A nanobody against a putative HTH-containing protein from Microcoleaceae

Let's begin with the surface the binder covered. Our target was a putative helix-turn-helix protein from Microcoleaceae, possibly just one domain of it. The nanobody lay across a short, largely hydrophobic strand near the target's C-terminus, reaching one face of a helix on one side and a stretch near the N-terminus on the other. Nothing here was measured at the bench: the structures and the effects on binding were all computed predictions.

The target sequence: MIEEENNQEVRRTTLSRQLREKAGLTREQLAAIIGDIAVSTLARWENNGVEPSMTRQQWHNFCRAVGVNFEDLPMVLSEKVLVA

The starting nanobody: QVQLQESGGGSVQAGGSLTLSCAASGYNYRLLSVGWFRQAPGKENEGVAAITTFLGIPTYADSVKGRFTISRDNAKDTVYLRMNSLKPEDTAIYYCASLALDRSTGRESVYWGQGTQVTVSS

Here is the predicted structure of the unmutated complex.
């Protein structure tokens, strides 16, 4: 943290980025596993607060890659979480 | 909307342990994540540990990895920071912060506790 005042910014990330990083995957690796998706699209999900939109097959691939069951995903992956 | 109450601070000798608690309360909110931050005299505020409410995914500052454990009580809106092998450089005011969604507006906000002092003497 750089700010000393109570207005200081905390580091945050999106749930989508946190899931990818927990799985130990680069954006390139995840994009390849998902299939038919640009690396820049993942970057927009992670950095610009864009909610992921994928086909059914792509969601299946995503869930396997990041190690979660589809039914256990939060309903909004663009939501932010705090990072230490 | 969300109030955070820290507890568990105090004084301990180097090598000792403390557990901090952060209890969230309020109305019409959904916790997204909770974190611990600390500020030592003459230093900038730094992140210590954070945990998501989804899947309980923790992150840690490098300086505390292997010594501190963040955890969440699923039955309560309470997050714990178990601090082991404490060092004098861990001396700081520790603040709990939460990122929470206001259910009525759909907007996310960061809420801070008042802080709790941890002092580690050599």
């Amino acid at each position: 943290m750089i700010e000393e005042e109570n207005n200081q910014e905390v580091r945050r990330t999106t749930l989508s980025r946190q899931l990818r990083e927990k799985a130990g995957l680069t954006r390139e690796q995840l994009a390849a596993i998902i299939g038919d998706i640009a690396v820049s699209t993942l970057a927009r999900w992670e950095n610009n607060g864009v909610e992921p939109s994928m086909t059914r097959q792509q969601w299946h691939n995503f869930c396997r890659a990041v190690g979660v069951n589809f039914e256990d995903l939060p309903m909004v992956l663009s939501e932010k979480v705090l990072v230490a | 909307q969300v109030q955070l109450q820290e507890s568990g601070g105090g004084s301990v000798q180097a090598g000792g342990s403390l557990t901090l608690s952060c209890a969230a309360s309020g109305y019409n909110y959904r916790l997204l994540s909770v974190g611990w931050f600390r500020q030592a005299p003459g230093k900038e505020n730094e992140g210590v540990a954070a945990i998501t409410t989804f899947l309980g995914i923790p992150t840690y500052a490098d300086s505390v990895k292997g010594r501190f454990t963040i955890s969440r009580d699923n039955a309560k809106d309470t997050v714990y920071l178990r601090m082991n092998s404490l060092k004098p450089e861990d001396t700081a005011i520790y603040y709990c912060a939460s990122l929470a969604l206001d259910r009525s507006t759909g907007r996310e906000s960061v809420y801070w506790g008042q802080g709790t002092q941890v002092t580690v003497s050599s």

I'll number residues sequentially along each chain, without an antibody numbering scheme. At the start, binder residues S33, A50, T52, T59 and L99 lined target residues K80 to A84. Binder I57 met the target helix at Q18 and K22, framework residues F37 and W112 covered target V10, and binder R30 made a salt bridge with target E79. Each variant was built on the best design so far, the incumbent, and compared with it.

Variant 1. Here's my read on S33A, in CDR1: probably a loss in affinity. The serine had rested against target V81 and L82 and hydrogen-bonded to the L82 backbone. With alanine, no reliable pose emerged. Alanine lacks the hydroxyl, so I'd infer that a small polar anchor to the strand had gone. The starting design stayed the incumbent.

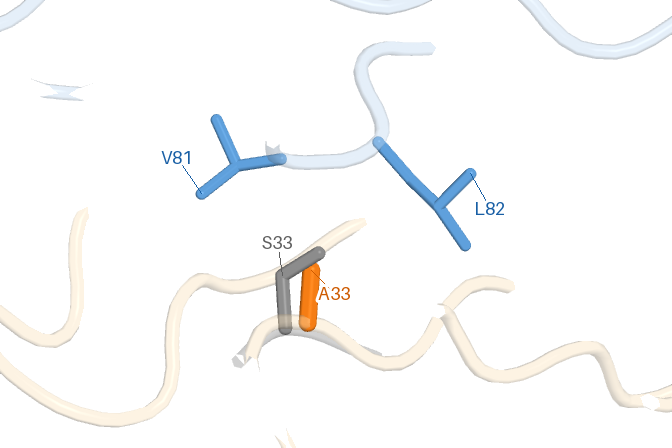
S33A beside target V81 and L82, with the old side chain in gray, the new one in orange and the target's residues in blue. Here and below, any dashes link polar atoms that lie close in one sampled model; the text goes by what most predictions agree on, which may be fewer bonds.

Variant 2. For I57Y, in CDR2, we expected binding on par with the incumbent's. Isoleucine had touched target Q18 and K22. The tyrosine ring added L19, which binder L55 now reached too. The ring covered more of the helix, but that brought no clear benefit, and the swap was dropped.

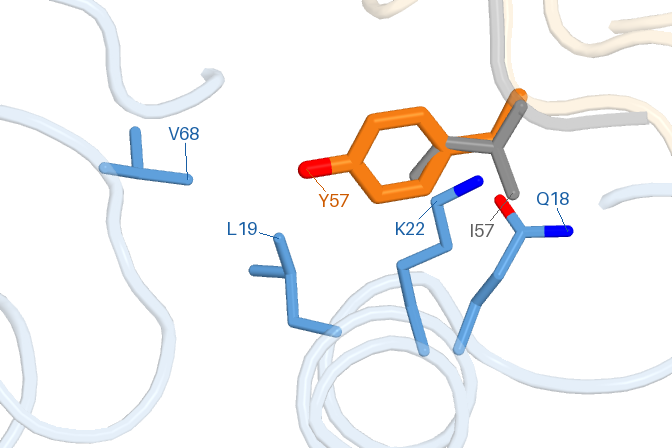
I57Y with target Q18, L19, K22 and V68.

Variant 3. With I57W in CDR2 and V110L in CDR3, the binder's predicted hold on the target tightened. Tryptophan kept target Q18 and K22 and extended to L19 and V68. At binder position 110, valine had only grazed target V10 and R12, whereas the longer leucine settled against both and against L82. Either swap could have helped by burying more nonpolar surface, and I can't divide the credit. Both went into the new incumbent.

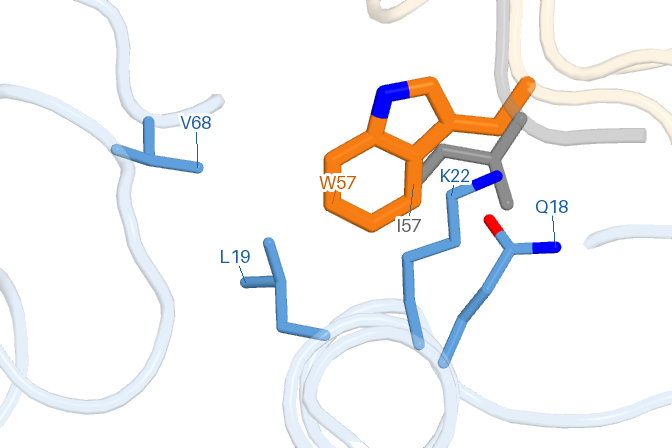
I57W with target Q18, L19, K22 and V68.

Variant 4. For the binder carrying S33A on this new background, the modelled association was strongly disfavored relative to the incumbent. Serine had made the same contacts with target V81 and L82, backbone hydrogen bond included, and alanine again left no trustworthy pose. The added hydrophobic contacts apparently couldn't make up for it, so S33 stayed.

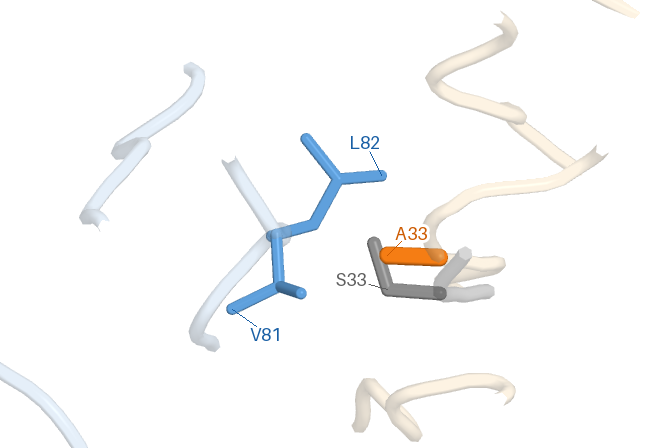
S33A with target V81 and L82.

Variant 5. Basically, T52N in CDR2 pushed predicted binding nowhere. Threonine had leaned on target V81. Asparagine kept that contact and hydrogen-bonded to target Q18, while binder F54 also reached V81. A new hydrogen bond has to repay the cost of taking polar groups out of water, and perhaps this one only broke even. The incumbent stood.

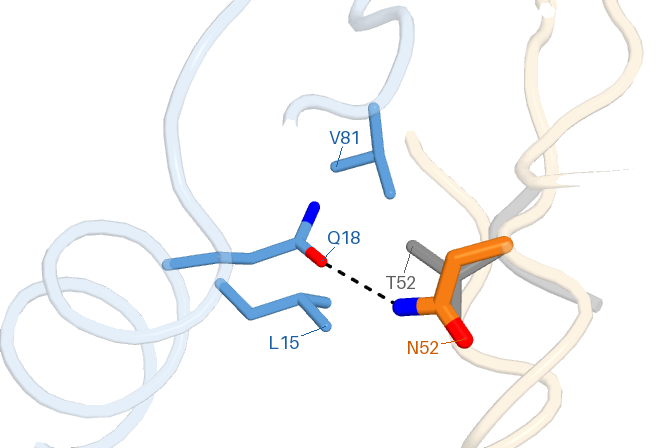
T52N with target L15, Q18 and V81.

Variant 6. My read on T52N together with W57Y: probably no real difference in affinity. Binder N52 bonded to target Q18 and touched L15 as well as V81. Y57 held target Q18, L19 and K22 but gave up tryptophan's contact with V68. Elsewhere, binder R30 lost its salt bridge to target E79, and binder L99 lost target K80. Gains and losses may have cancelled, and neither swap was kept.

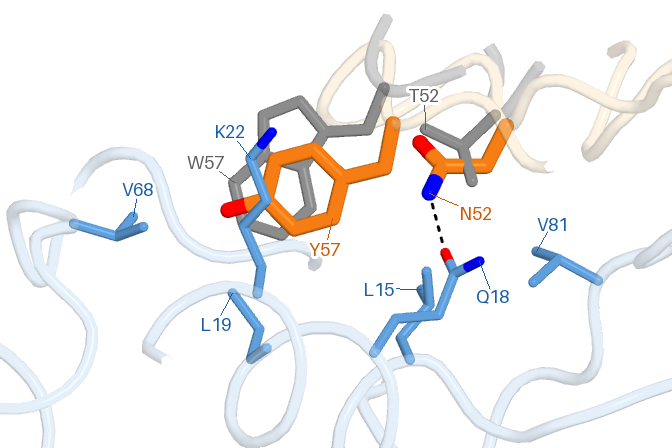
W57Y and T52N with target L15, Q18, L19, K22, V68 and V81.

Variant 7. For S33A combined with F54P in CDR2, we expected weaker binding than the incumbent's. Binder F54 had lain over target D72, L73 and P74, and S33 had gripped the strand at V81 and L82. The pair yielded no dependable pose, so there were no new contacts to read. S33A was the natural suspect, though this variant couldn't settle the proline's part. We kept the incumbent.

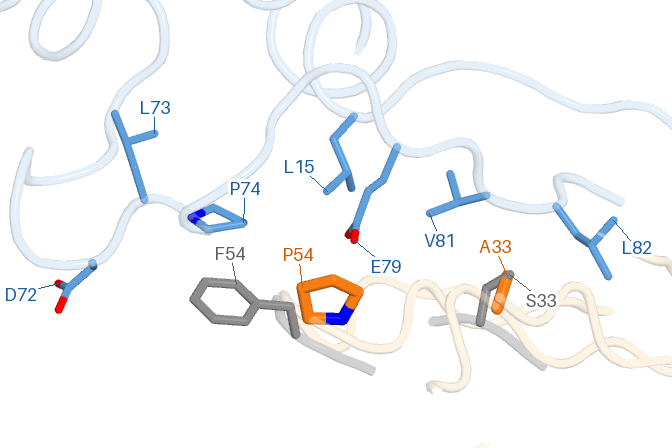
F54P and S33A with target L15, D72, L73, P74, E79, V81 and L82.

Variant 8. With W57E and T59K, both in CDR2, the predicted hold loosened sharply. Tryptophan had covered target Q18, L19, K22 and V68, and threonine had hydrogen-bonded to the backbone of target A84. Afterwards the binder couldn't be placed with any confidence. You might picture glutamate pairing with target K22, but a charge is a poor partner for L19 and V68, and a long lysine is an unlikely stand-in for threonine's hydroxyl. Either could have done the damage, and both were discarded.

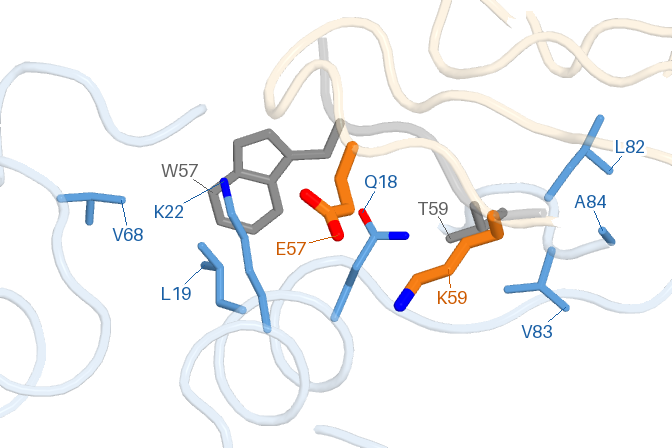
W57E and T59K with target Q18, L19, K22, V68, L82, V83 and A84.

Variant 9. For the binder carrying P58T, in CDR2, the computed association was level with the incumbent's. Proline had no lasting contact with the target, and threonine merely brushed target K22, although neighboring T59 picked up target V83. The position seemed too peripheral to matter much, and proline stayed.

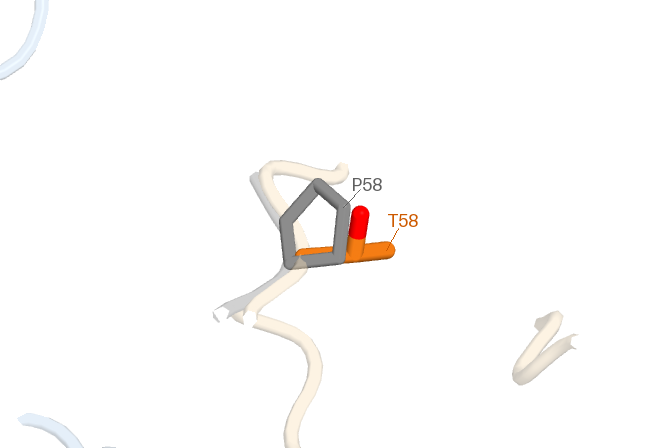
P58T, with no target residue near enough to be drawn.

Variant 10. Basically, F54P alone left predicted binding where it was. Proline kept target P74 and let go of D72 and L73, so those two contacts were apparently dispensable. That also pointed to S33A as the trouble in variant 7. The incumbent was unchanged.

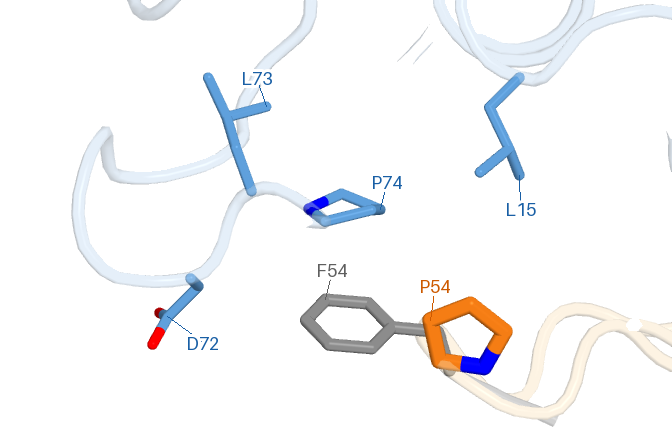
F54P with target L15, D72, L73 and P74.

Variant 11. Here's my read on T52N with L99Q in CDR3: probably a large gain in affinity. Binder L99 had pressed on target R12, K80, V81 and L82. Glutamine kept only the packing on L82, but hydrogen-bonded to the K80 backbone. N52 again bonded to target Q18 while touching V81. Binder F54 gained target E79 and V81, T59 gained target V83, and the salt bridge from binder R30 to target E79 disappeared. Since T52N alone had been neutral, the gain pointed to L99Q, possibly in cooperation with N52. An exposed strand edge offers backbone groups that an amide can satisfy and leucine cannot, which may be why. Both swaps entered the new incumbent.

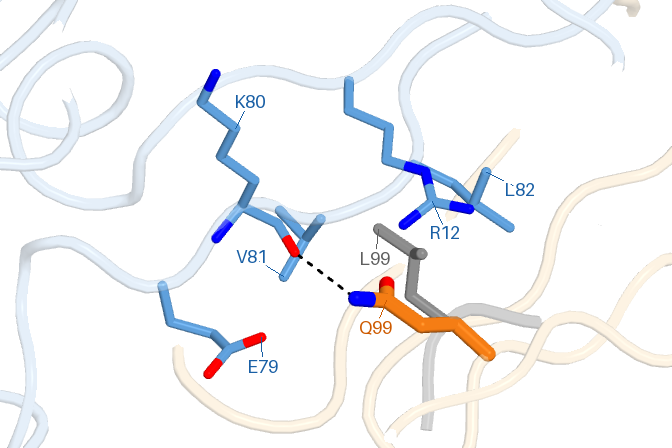
L99Q with target R12, E79, K80, V81 and L82.

Variant 12. For G35A, in CDR1, we expected binding to match the incumbent's. Glycine had scarcely reached target L82, and alanine's methyl group made proper contact with it. There seemed to be room for a methyl but little reward, so glycine remained.

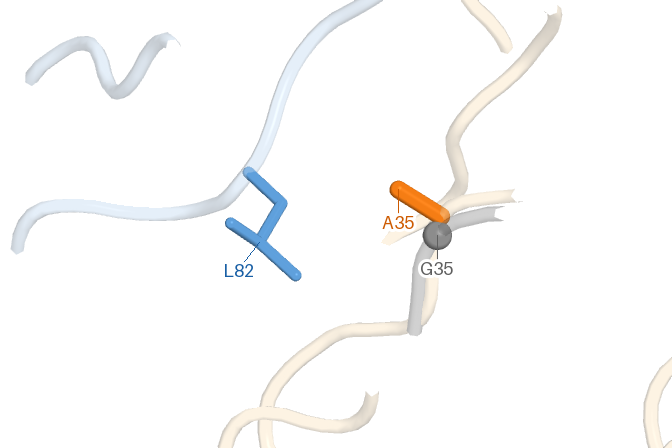
G35A with target L82.

Variant 13. With N52S and Q99L, the modelled hold loosened. Serine preserved asparagine's bond to target Q18 and its contact with V81. Leucine lay against target K80, V81 and L82 but lost the K80 backbone bond. Binder F54 shifted from target L15, E79 and V81 toward L73, and binder R30 regained its salt bridge to target E79. The two swaps weren't separated, but the result fitted the idea that glutamine's backbone bond mattered more than that salt bridge. N52 and Q99 stayed.

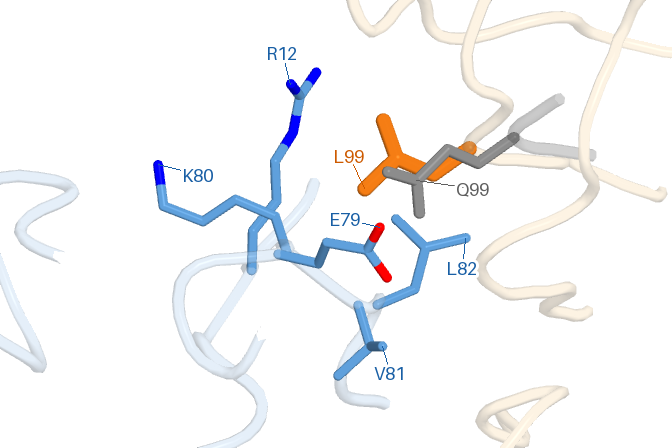
Q99L with target R12, E79, K80, V81 and L82.

Variant 14. For the binder carrying F54Y, the predicted association was on par with the incumbent's. Both rings touched target L15, P74, E79 and V81. The extra hydroxyl seemingly found nothing useful to do, and we stayed with phenylalanine.

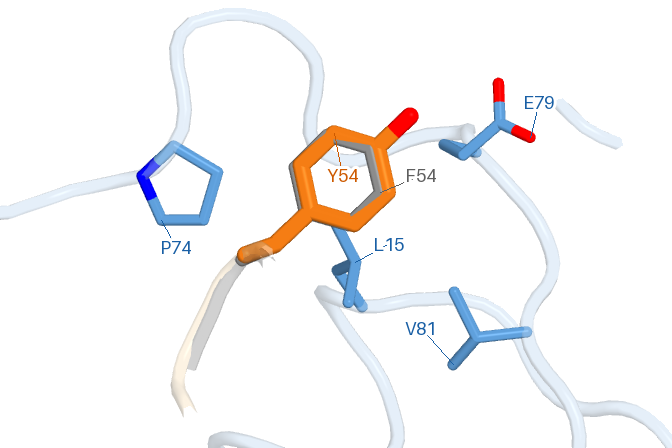
F54Y with target L15, P74, E79 and V81.

Variant 15. Basically, A50I in CDR2 pushed predicted binding steeply downward. Alanine had sat against target L82 and V83, and isoleucine added A84. Binder Q99 even gained a bond to the target L82 backbone, and binder E108 a salt bridge with target R12. But binder S33 lost its packing on target V81 and L82. I'd infer that the branched side chain crowded the strand out of its seat, whatever contacts it added. A50 was retained.

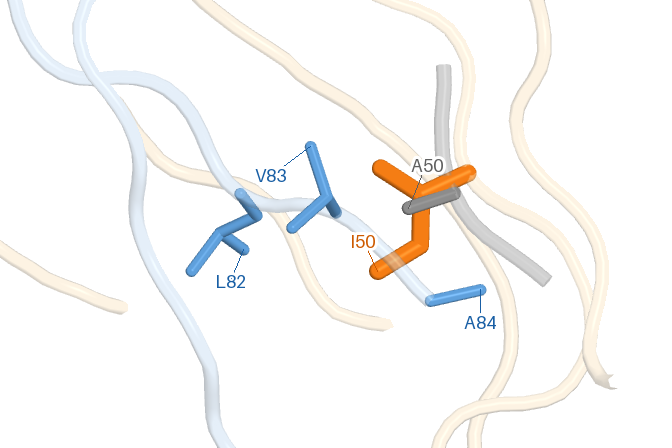
A50I with target L82, V83 and A84.

Variant 16. My read on W57Y by itself: probably a gain in affinity. Tyrosine kept target Q18, L19 and K22, lost V68 and added nothing, so the contacts didn't explain the result. Tyrosine had brought no advantage in variants 2 and 6, which suggested its value depended on the rest of the binder, now including Q99. This became the incumbent.

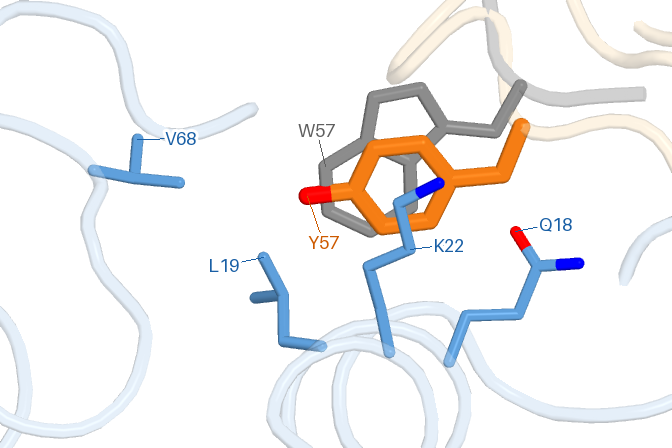
W57Y with target Q18, L19, K22 and V68.

Variant 17. For L32R, in CDR1, we expected weaker binding than the incumbent's. Leucine had only skimmed target E79 and V81. Arginine formed a salt bridge with E79, and binder Q99 gained a bond to the target L82 backbone. Those additions didn't account for a loss, though the cost of ordering and desolvating an arginine may have contributed. The swap was dropped.

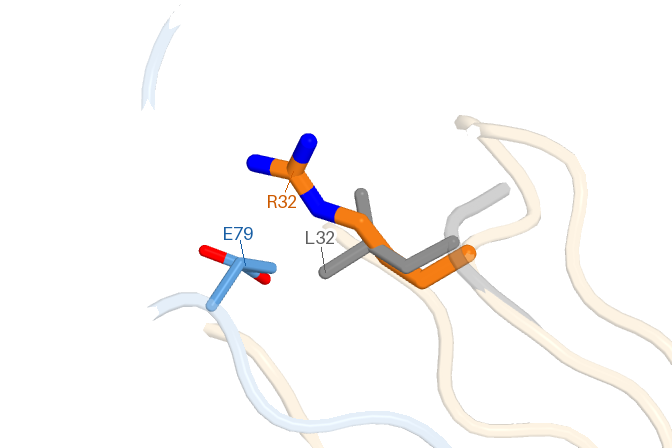
L32R with target E79.

So the overall best was variant 16, carrying T52N, I57Y, L99Q and V110L. Its interface was modelled with confidence, and it was predicted to bind far better than the start.

The final sequence: QVQLQESGGGSVQAGGSLTLSCAASGYNYRLLSVGWFRQAPGKENEGVAAINTFLGYPTYADSVKGRFTISRDNAKDTVYLRMNSLKPEDTAIYYCASQALDRSTGRESLYWGQGTQVTVSS

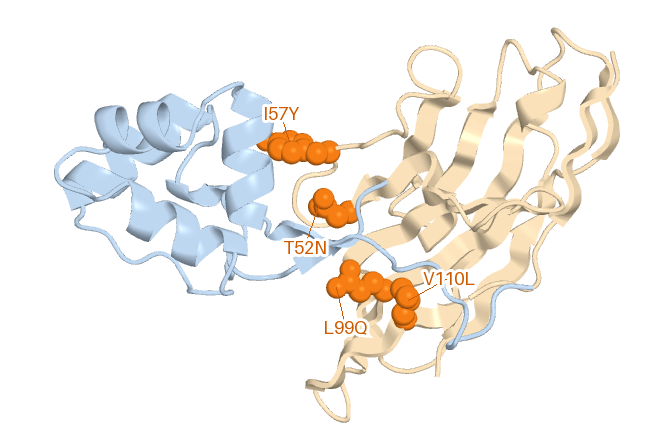
The whole final complex, with the target in pale blue, the binder in pale orange and the side chains that differ from the start as orange spheres.

What did this target want? Above all, the predictions favored polar side chains bonding to the backbone of its C-terminal strand: binder S33 to target L82, Q99 to target K80 and T59 to target A84, with the most direct evidence for S33. Beside them they favored a small residue at binder position 50, against target L82 and V83. On the helix, the favored design placed a tyrosine at binder position 57 over target Q18, L19 and K22, with N52 bonding to target Q18. Hydrophobic binder residues completed the interface: F37, L110 and W112 around target V10, and F54 and L55 near target L15 and P74. Binder positions 35, 54 and 58 tolerated the swaps tried.

The predictions argued against removing the hydroxyl at binder position 33, adding bulk at 50, or putting charges at 57 and 59 together. Nor did they reward salt bridges to target E79: the best design had none, and even left binder E108 near that like charge. What they favored was a snug fit along the strand, with its backbone hydrogen bonds satisfied.